Interviewer: The target is ORF9 from Erwinia amylovora: MKNWYVLAFTSNKFGAVERFLKLNKIEFLCPMHEHSYSRPDKSFSIRKSLVPTFPGYLFVYLDFNETHPEKLARFQYIYGLITFSNAPMAVPEVTIQVIAYTCSVVKTASSVKKIISHDFAAILLTEEPKKRSVMLLNYLCENHSQSVKEVKYAS

The starting design is a 66-residue minibinder: NKERLDAAFERQARRYHRLHRRIERRGRSGRKPSERQIQRDRRESRAHLRALLRLIDLIEEAERRQ

This is the structural model for those sequences.
């Protein structure tokens, strides 16, 4: 069964990591924030002001029976999957859906008021990108034991 | 200055990632950690996160002073 996990990588090497993931047919989500104000109605180009929502981190959709995590960690710009206790932490699907929705329609800060988690809303509304990354990691650390069964590797 | 603080942040983030790699490798070996080991890893993880948050506060202060 596939789950969403957090991949840590060298933040200035996203292009290489993206190419690696695509070549290996690994589904991923790398959310972006607009740096400057854009029209909220979606037709406006976001190329000029895009910054990563979580610099150095992105989400990968994996089944460990199909893709062993070590395959990812062997790539020179990938540090590995964020792990608590004894296994990589699965990110709840609702959290992924909120991120994907928010990043497809985000104006800077003012348009994201209704999300499922109050703590997670504060993360997405934070202006400093590196701060968002650390807040995400702290959120995952505090919540990992509440909804995650231990994941076992295939081999 | 901000450049020094950014470098310190990156060094701290690498230490954090090394912790996660260590935990992940242990999990691959099939050996279950004791409750004490889990709590030690959790405390170490939180210490790294607190250090990263402090560095972020310092970086934000440096940016405001410009």
């Amino acid at each position: 069964m596939k789950n969403w996990y957090v991949l840590a990588f060298t933040s200035n090497k996203f292009g290489a990591v993206e190419r690696f993931l695509k070549l290996n047919k690994i589904e991923f989500l790398c959310p972006m924030h607009e740096h400057s104000y854009s029209r909220p109605d979606k037709s406006f180009s976001i190329r000029k002001s895009l910054v990563p929502t979580f610099p150095g981190y992105l989400f990968v959709y994996l089944d460990f029976n199909e893709t062993h995590p070590e395959k990812l960690a062997r790539f020179q710009y990938i540090y590995g999957l964020i792990t608590f206790s004894n296994a990589p932490m699965a990110v709840p699907e609702v959290t992924i859906q909120v991120i994907a929705y928010t990043c497809s329609v985000v104006k800077t800060a003012s348009s994201v008021k209704k999300i499922i988690s109050h703590d997670f809303a504060a993360i997405l509304l934070t202006e400093e990108p590196k701060k968002r990354s650390v807040m995400l990691l702290n959120y995952l650390c505090e919540n990992h034991s509440q909804s995650v069964k231990e994941v076992k590797y295939a081999s | 200055n901000k450049e020094r603080l950014d470098a310190a942040f990156e060094r701290q983030a690498r230490r954090y990632h090394r912790l996660h790699r260590r935990i992940e490798r242990r999990g691959r070996s099939g050996r279950k950690p004791s409750e004490r080991q889990i709590q030690r890893d959790r405390r170490e993880s939180r210490a790294h996160l607190r250090a990263l948050l402090r560095l972020i506060d310092l970086i934000e202060e440096a940016e405001r002073r410009q």

What does the site look like?

Designer: It spans target strand residues such as Tyr57 and Tyr79, a loop from Ile82 to Pro88, a patch around Pro69, and a helix bearing Lys130, Lys131 and Val134. The binder has two helices joined by a loop, and initially cannot be placed reliably on the target. All structures and outcomes here are computed, with no affinity measurements behind them.

Interviewer: What does Lys32Ala do in the binder's loop?

Designer: Lys32 has no dependable contacts, and the mutation leaves the ranking about the same. The binder still has no settled position, so the starting design remains the baseline.

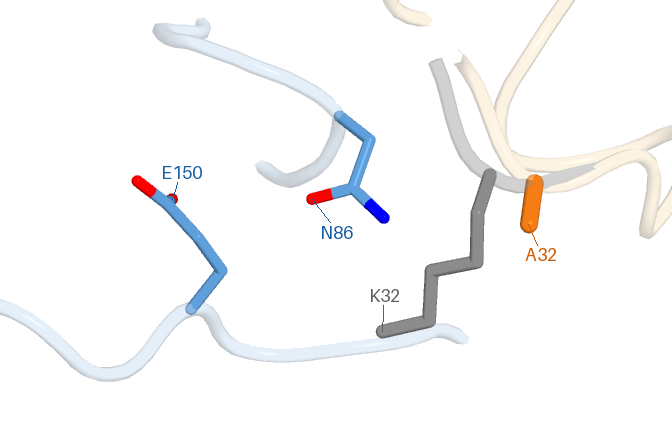
Lys32Ala is shown with target Asn86 and Glu150, with the old side chain gray, the new one orange and target residues blue. Dashes in these pictures mark polar contacts in a single prediction; some don't hold up in repeat predictions, and the text doesn't count them.

Interviewer: And Arg21Val, in the first helix?

Designer: Arg21 has no assignable partner either. This variant ranks worse and is dropped. Its placement stays uncertain, so contacts cannot explain the loss.

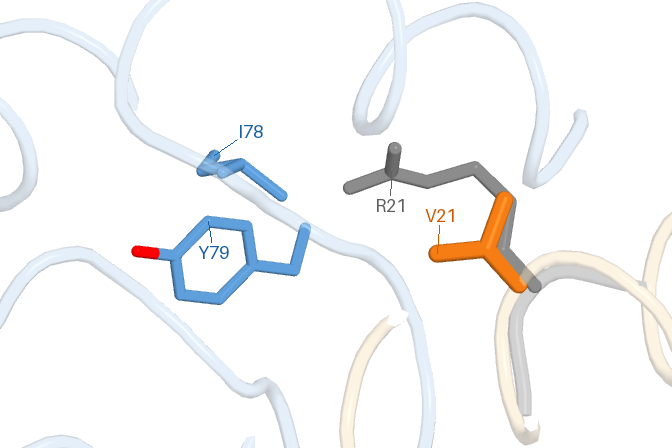
Arg21Val is shown with target Ile78 and Tyr79.

Interviewer: What about Arg28Phe, near the end of that helix?

Designer: Arg28 likewise lacks defined contacts. Predicted binding is stronger, and this becomes the baseline. The binder now has a credible position, with Phe28 against target His68, Pro69 and Pro88. An aromatic ring suits these ring-shaped side chains and probably provides an anchor.

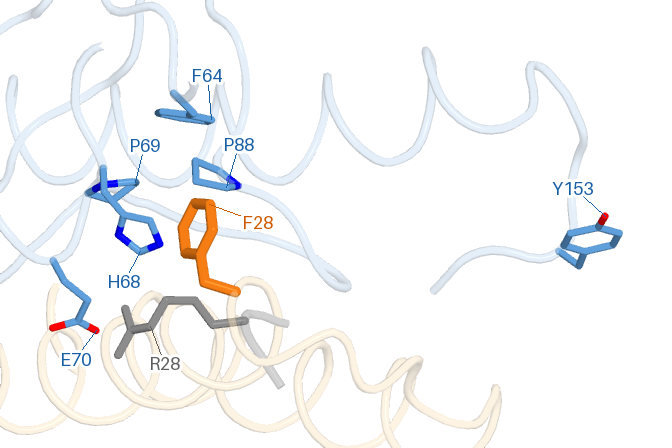
Arg28Phe is shown with target His68, Pro69 and Pro88.

Interviewer: What happens with Phe28Glu?

Designer: That replaces the ring lying on the target's histidine and prolines. The predicted loss is large, so Phe28 stays. With glutamate the placement becomes uncertain again. Neither charge tried here settles the binder, which suggests the patch prefers a nonpolar surface.

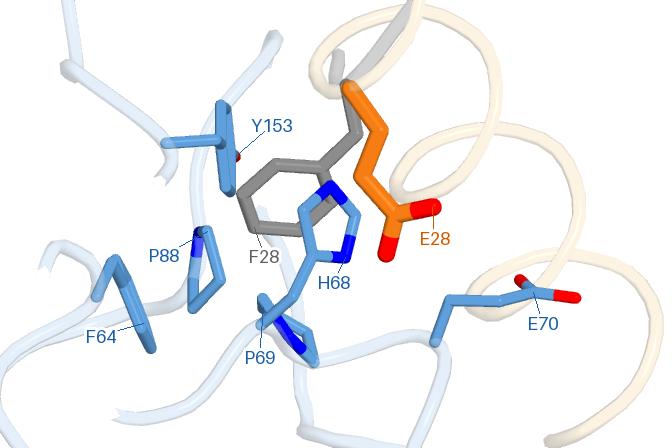
Phe28Glu is shown with target His68, Pro69 and Pro88.

Interviewer: How does His17Glu fare, midway along the first helix?

Designer: His17 hydrogen-bonds to target Tyr57 and rests against both it and Tyr79. The variant ranks far better and is carried forward. Glu17 keeps the hydrogen bond and the Tyr79 contact, and reaches target Ala8. Binder Arg14 now meets target Tyr79, and binder Tyr16 and His20 meet target Ile82, though some other contacts disappear. A carboxylate is a good acceptor for a tyrosine hydroxyl, but the resettling of the helix may matter as much.

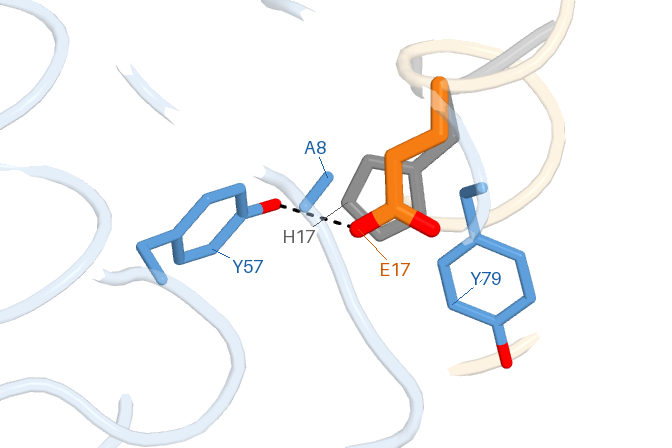
His17Glu is shown with target Ala8, Tyr57 and Tyr79.

Interviewer: And His20Asn, one turn along?

Designer: His20 lies against target Ile82 and Thr83, hydrogen-bonding to the threonine's backbone and side chain. Predicted binding is much weaker, so histidine stays. Asn20 keeps those interactions, but elsewhere the binder loses contact with target Leu137 and Pro88, and a hydrogen bond to Asn86. Perhaps the larger ring helps seat the helix.

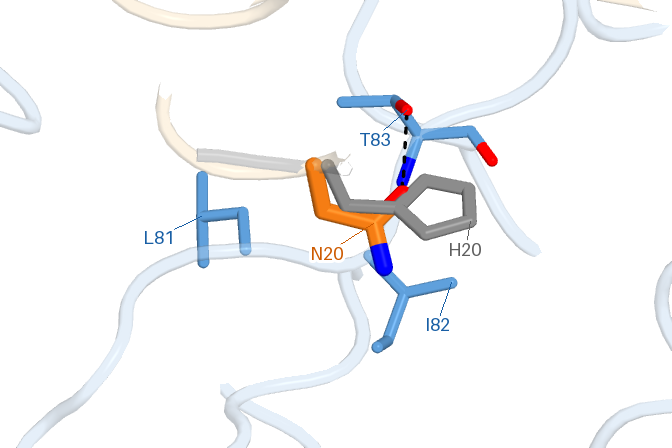
His20Asn is shown with target Leu81, Ile82 and Thr83.

Interviewer: What does Arg46Gln do in the second helix?

Designer: Arg46 has no persistent partner on the target. The variant ranks far worse and is discarded. Gln46 has no partner either, and the small shifts elsewhere do not explain the drop.

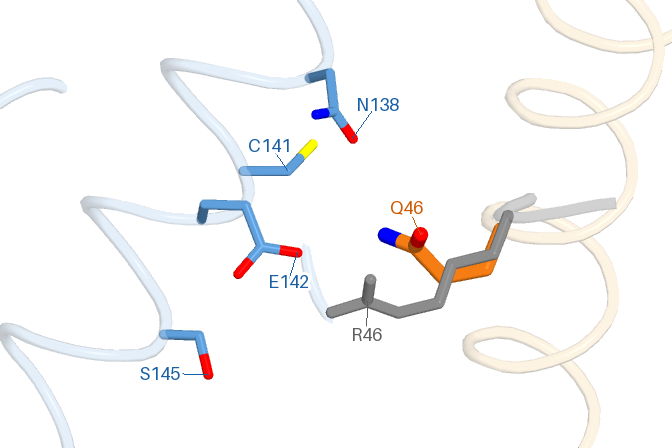
Arg46Gln is shown with target Asn138, Cys141, Glu142 and Ser145.

Interviewer: Back on the first helix, what about Tyr16Val?

Designer: Tyr16 bridges target Ile82 and Leu137. The mutation is predicted to destabilize the complex greatly, and the baseline stands. No reliable arrangement remains, probably because valine is too short to span those hydrophobic side chains.

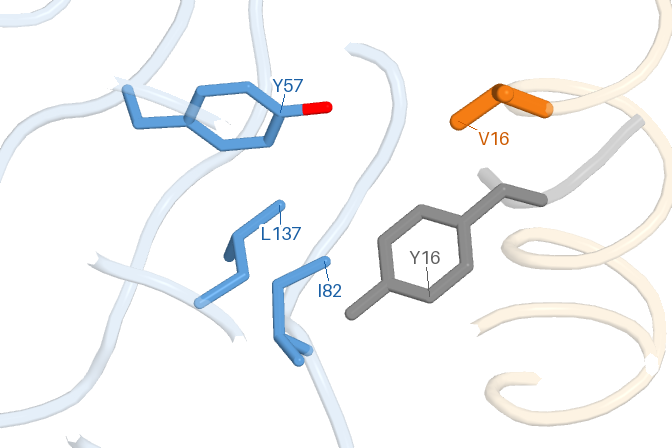
Tyr16Val, laid onto the earlier design's pose, is shown with target Tyr57, Ile82 and Leu137.

Interviewer: And Arg14Trp?

Designer: Arg14 leans on target Tyr79 and hydrogen-bonds to it. This round brings a large predicted loss, so arginine is retained. With tryptophan the binder cannot be placed with confidence. The rigid, bulky ring may not fit where a flexible chain does.

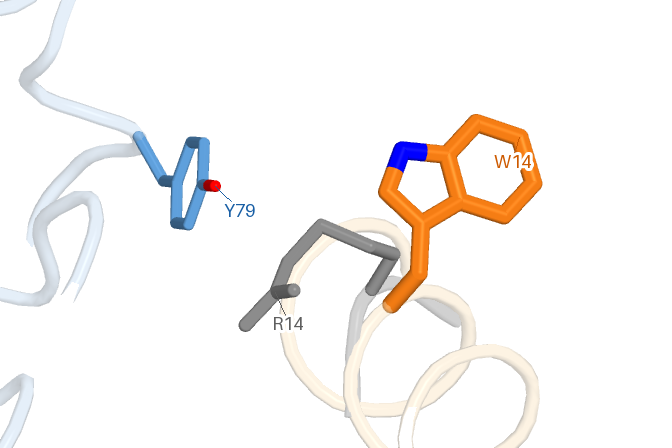
Arg14Trp is shown with target Tyr79.

Interviewer: What comes of Glu24Tyr?

Designer: Glu24, also on the first helix, touches target Leu81 and hydrogen-bonds to its backbone. Tyrosine ranks far worse and is not kept. The binding arrangement is no longer defined, plausibly because tyrosine cannot reproduce the carboxylate's fit against that backbone.

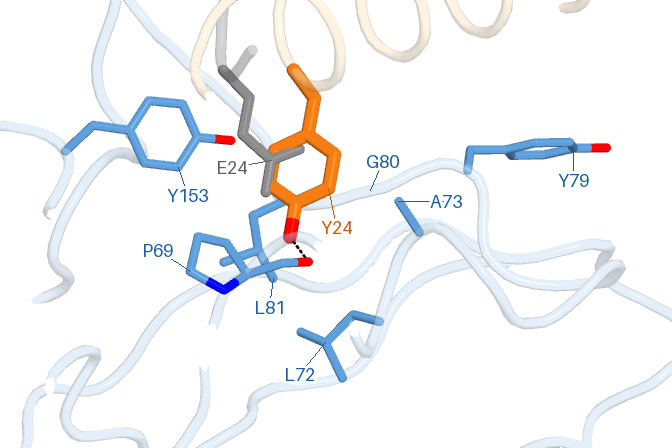
Glu24Tyr is shown with target Pro69, Tyr79, Gly80 and Leu81.

Interviewer: How about Glu17His + Ile23Val + Arg42Glu together?

Designer: Glu17 contacts target Ala8, Tyr57 and Tyr79, and Ile23 sits on target Thr83 and Asn86. From the second helix, Arg42 touches target Phe84. The combination is predicted to stabilize the complex and becomes the baseline.

His17 regains its earlier tyrosine contacts, Val23 keeps isoleucine's partners, and Glu42 meets target Ser85 and hydrogen-bonds to its backbone. Binder Asp57 gains a salt bridge to target Lys131, while binder Arg14 and Arg25 let go of target Tyr79 and Glu70, respectively. The new backbone bond may help, but no mutation is isolated, so this does not show that histidine beats glutamate at position 17.

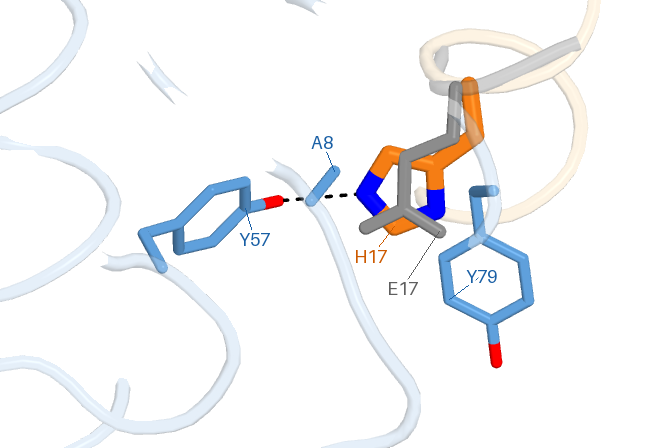
Glu17His is shown with target Ala8, Tyr57 and Tyr79.

Interviewer: What about His20Asn + Gln39Arg + Arg46Phe?

Designer: His20 still holds target Ile82 and Thr83. On the second helix, Gln39 has no lasting contact, and Arg46 only grazes target Phe84, Cys141 and Ser145. Predicted binding is essentially unchanged, so the baseline stays. Asn20 keeps the hydrogen bonds but packs only against Ile82, Arg39 finds no partner, and Phe46 settles onto target Phe84, Cys141 and Glu142. Gains and losses may be cancelling.

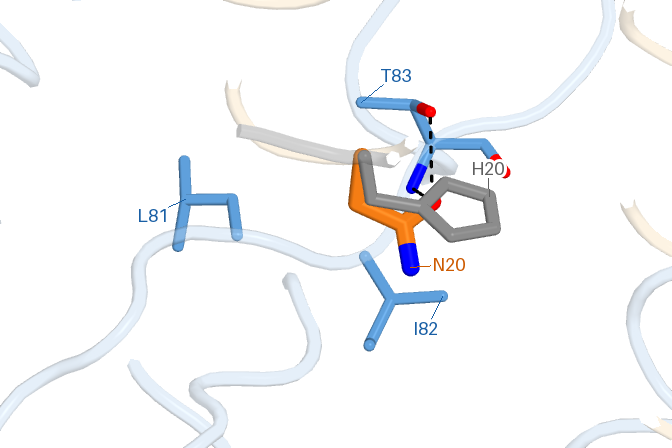
His20Asn is shown with target Leu81, Ile82 and Thr83.

Interviewer: And His20Ser + Glu24Ser + Pro33Ala?

Designer: His20 and Glu24 grip the target from Leu81 to Thr83, while Pro33 in the binder's loop rests on target Asn86. The set is dropped after a large predicted loss. Ser20 bonds to the backbone of target Leu81 and Thr83 but loses histidine's packing. Ser24 touches Thr83 without glutamate's backbone bond, and Ala33 only brushes Asn86. The smaller side chains probably leave the interface underfilled, though their effects cannot be separated.

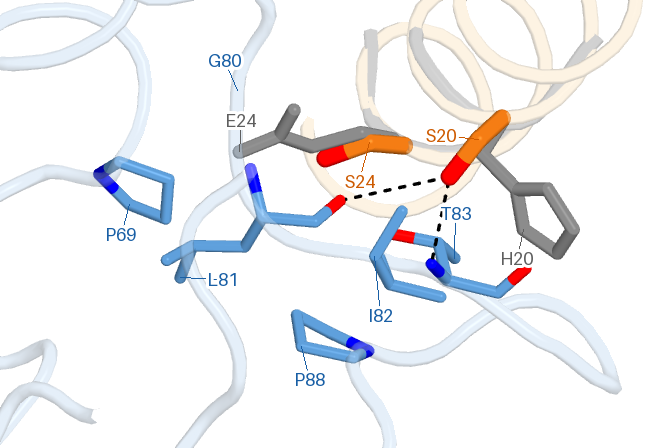
His20Ser + Glu24Ser is shown with target Leu81, Ile82 and Thr83.

Interviewer: What does Glu24Gln + Ile38Leu + Ile56Val give?

Designer: Glu24 has its bond to target Leu81. On the second helix, Ile38 touches target Ser85 and Asn86, and Ile56 touches target Lys131 and Val134. This ranks far worse, leaving the baseline in place. Gln24 keeps the backbone bond but packs against target Thr83 instead, Leu38 loses Asn86, and Val56 adds target Lys130. Binder Glu10 loses its salt bridge to that lysine, and binder Tyr16 and His20 also give up interactions. The changes may jointly shift the fit.

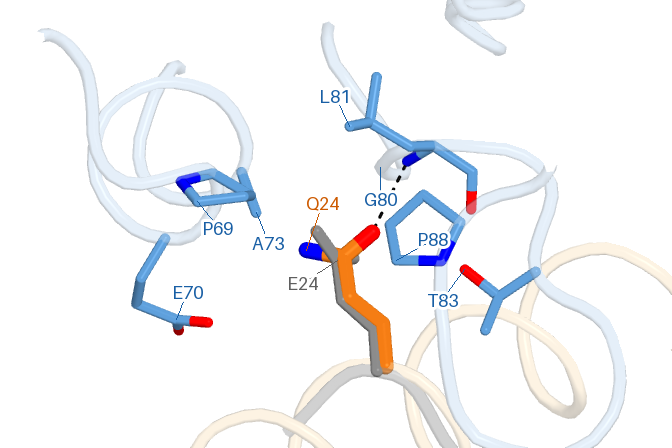
Glu24Gln is shown with target Pro69, Gly80, Leu81 and Thr83.

Interviewer: What does His20Asn do alone on this baseline?

Designer: The histidine again starts out packed against target Ile82 and Thr83. Predicted binding is weaker, and His20 is kept. Asn20 preserves the hydrogen bonds but loses packing on Thr83, and binder Phe28 slips from target Phe64 and Pro88 toward Tyr153. Hydrogen bonds alone seem insufficient here. The result also suggests that Gln39Arg + Arg46Phe compensates in the earlier round, possibly through the phenylalanine's packing.

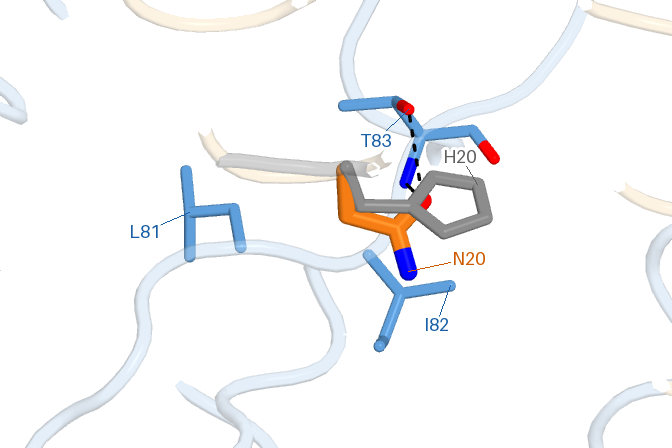
His20Asn is shown with target Leu81, Ile82 and Thr83.

Interviewer: And Tyr16Asn?

Designer: Tyr16 still spans target Ile82 and Leu137. The variant ranks worse and is set aside. Asn16 scarcely reaches Leu137, and binder Glu10 and Asp57 lose their salt bridges. As with valine, a short side chain seems unable to cover this hydrophobic patch.

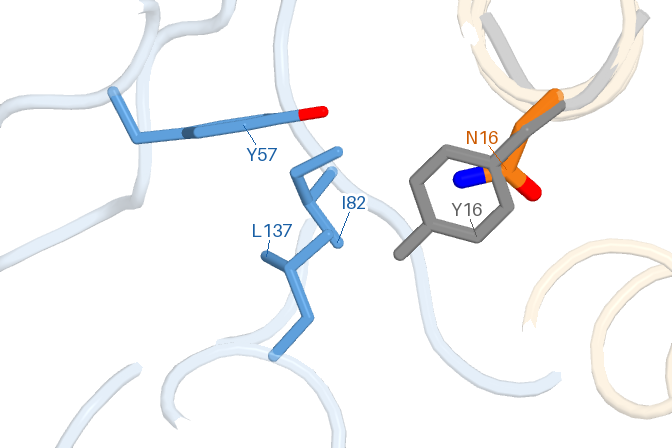
Tyr16Asn is shown with target Tyr57, Ile82 and Leu137.

Interviewer: Which design comes out best overall?

Designer: The one carrying Ile23Val + Arg28Phe + Arg42Glu, with position 17 back at histidine. It ranks far better than the start and has a confidently predicted interface. Its sequence is: NKERLDAAFERQARRYHRLHRRVERRGFSGRKPSERQIQRDERESRAHLRALLRLIDLIEEAERRQ

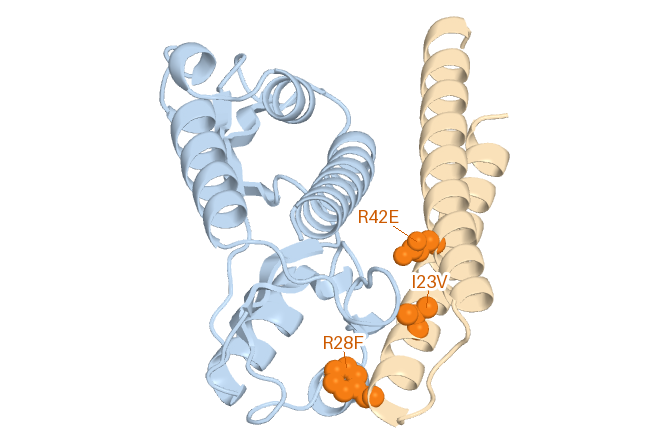
The whole final complex is shown with the target pale blue, the binder pale orange and side chains that differ from the start as orange spheres.

Interviewer: So what does this target want from a binder?

Designer: The predictions favor rings along the first helix: Phe28 on target Phe64, His68, Pro69 and Pro88, Tyr16 across target Ile82 and Leu137, and His20 both packing against and hydrogen-bonding to target Thr83. Binder position 17 suits a hydrogen-bond partner for target Tyr57. Glutamate wins the direct comparison there, although the best design has histidine.

The favored model also places binder Glu24 and Glu42 against the target backbone at Leu81 and Ser85. Binder Phe9, Leu49, Leu52, Leu53 and Ile56 cover the target helix around Val134 and Leu137, while binder Glu10, Asp57 and Glu60 pair with target Lys130 and Lys131, though these helix contacts are not tested individually.

The predictions argue against a charge at binder position 28, smaller side chains at 16 or 20, and bulky aromatics at 14 or 24. They also disfavor glutamine at 46, so even a position without a steady contact is not necessarily free to change.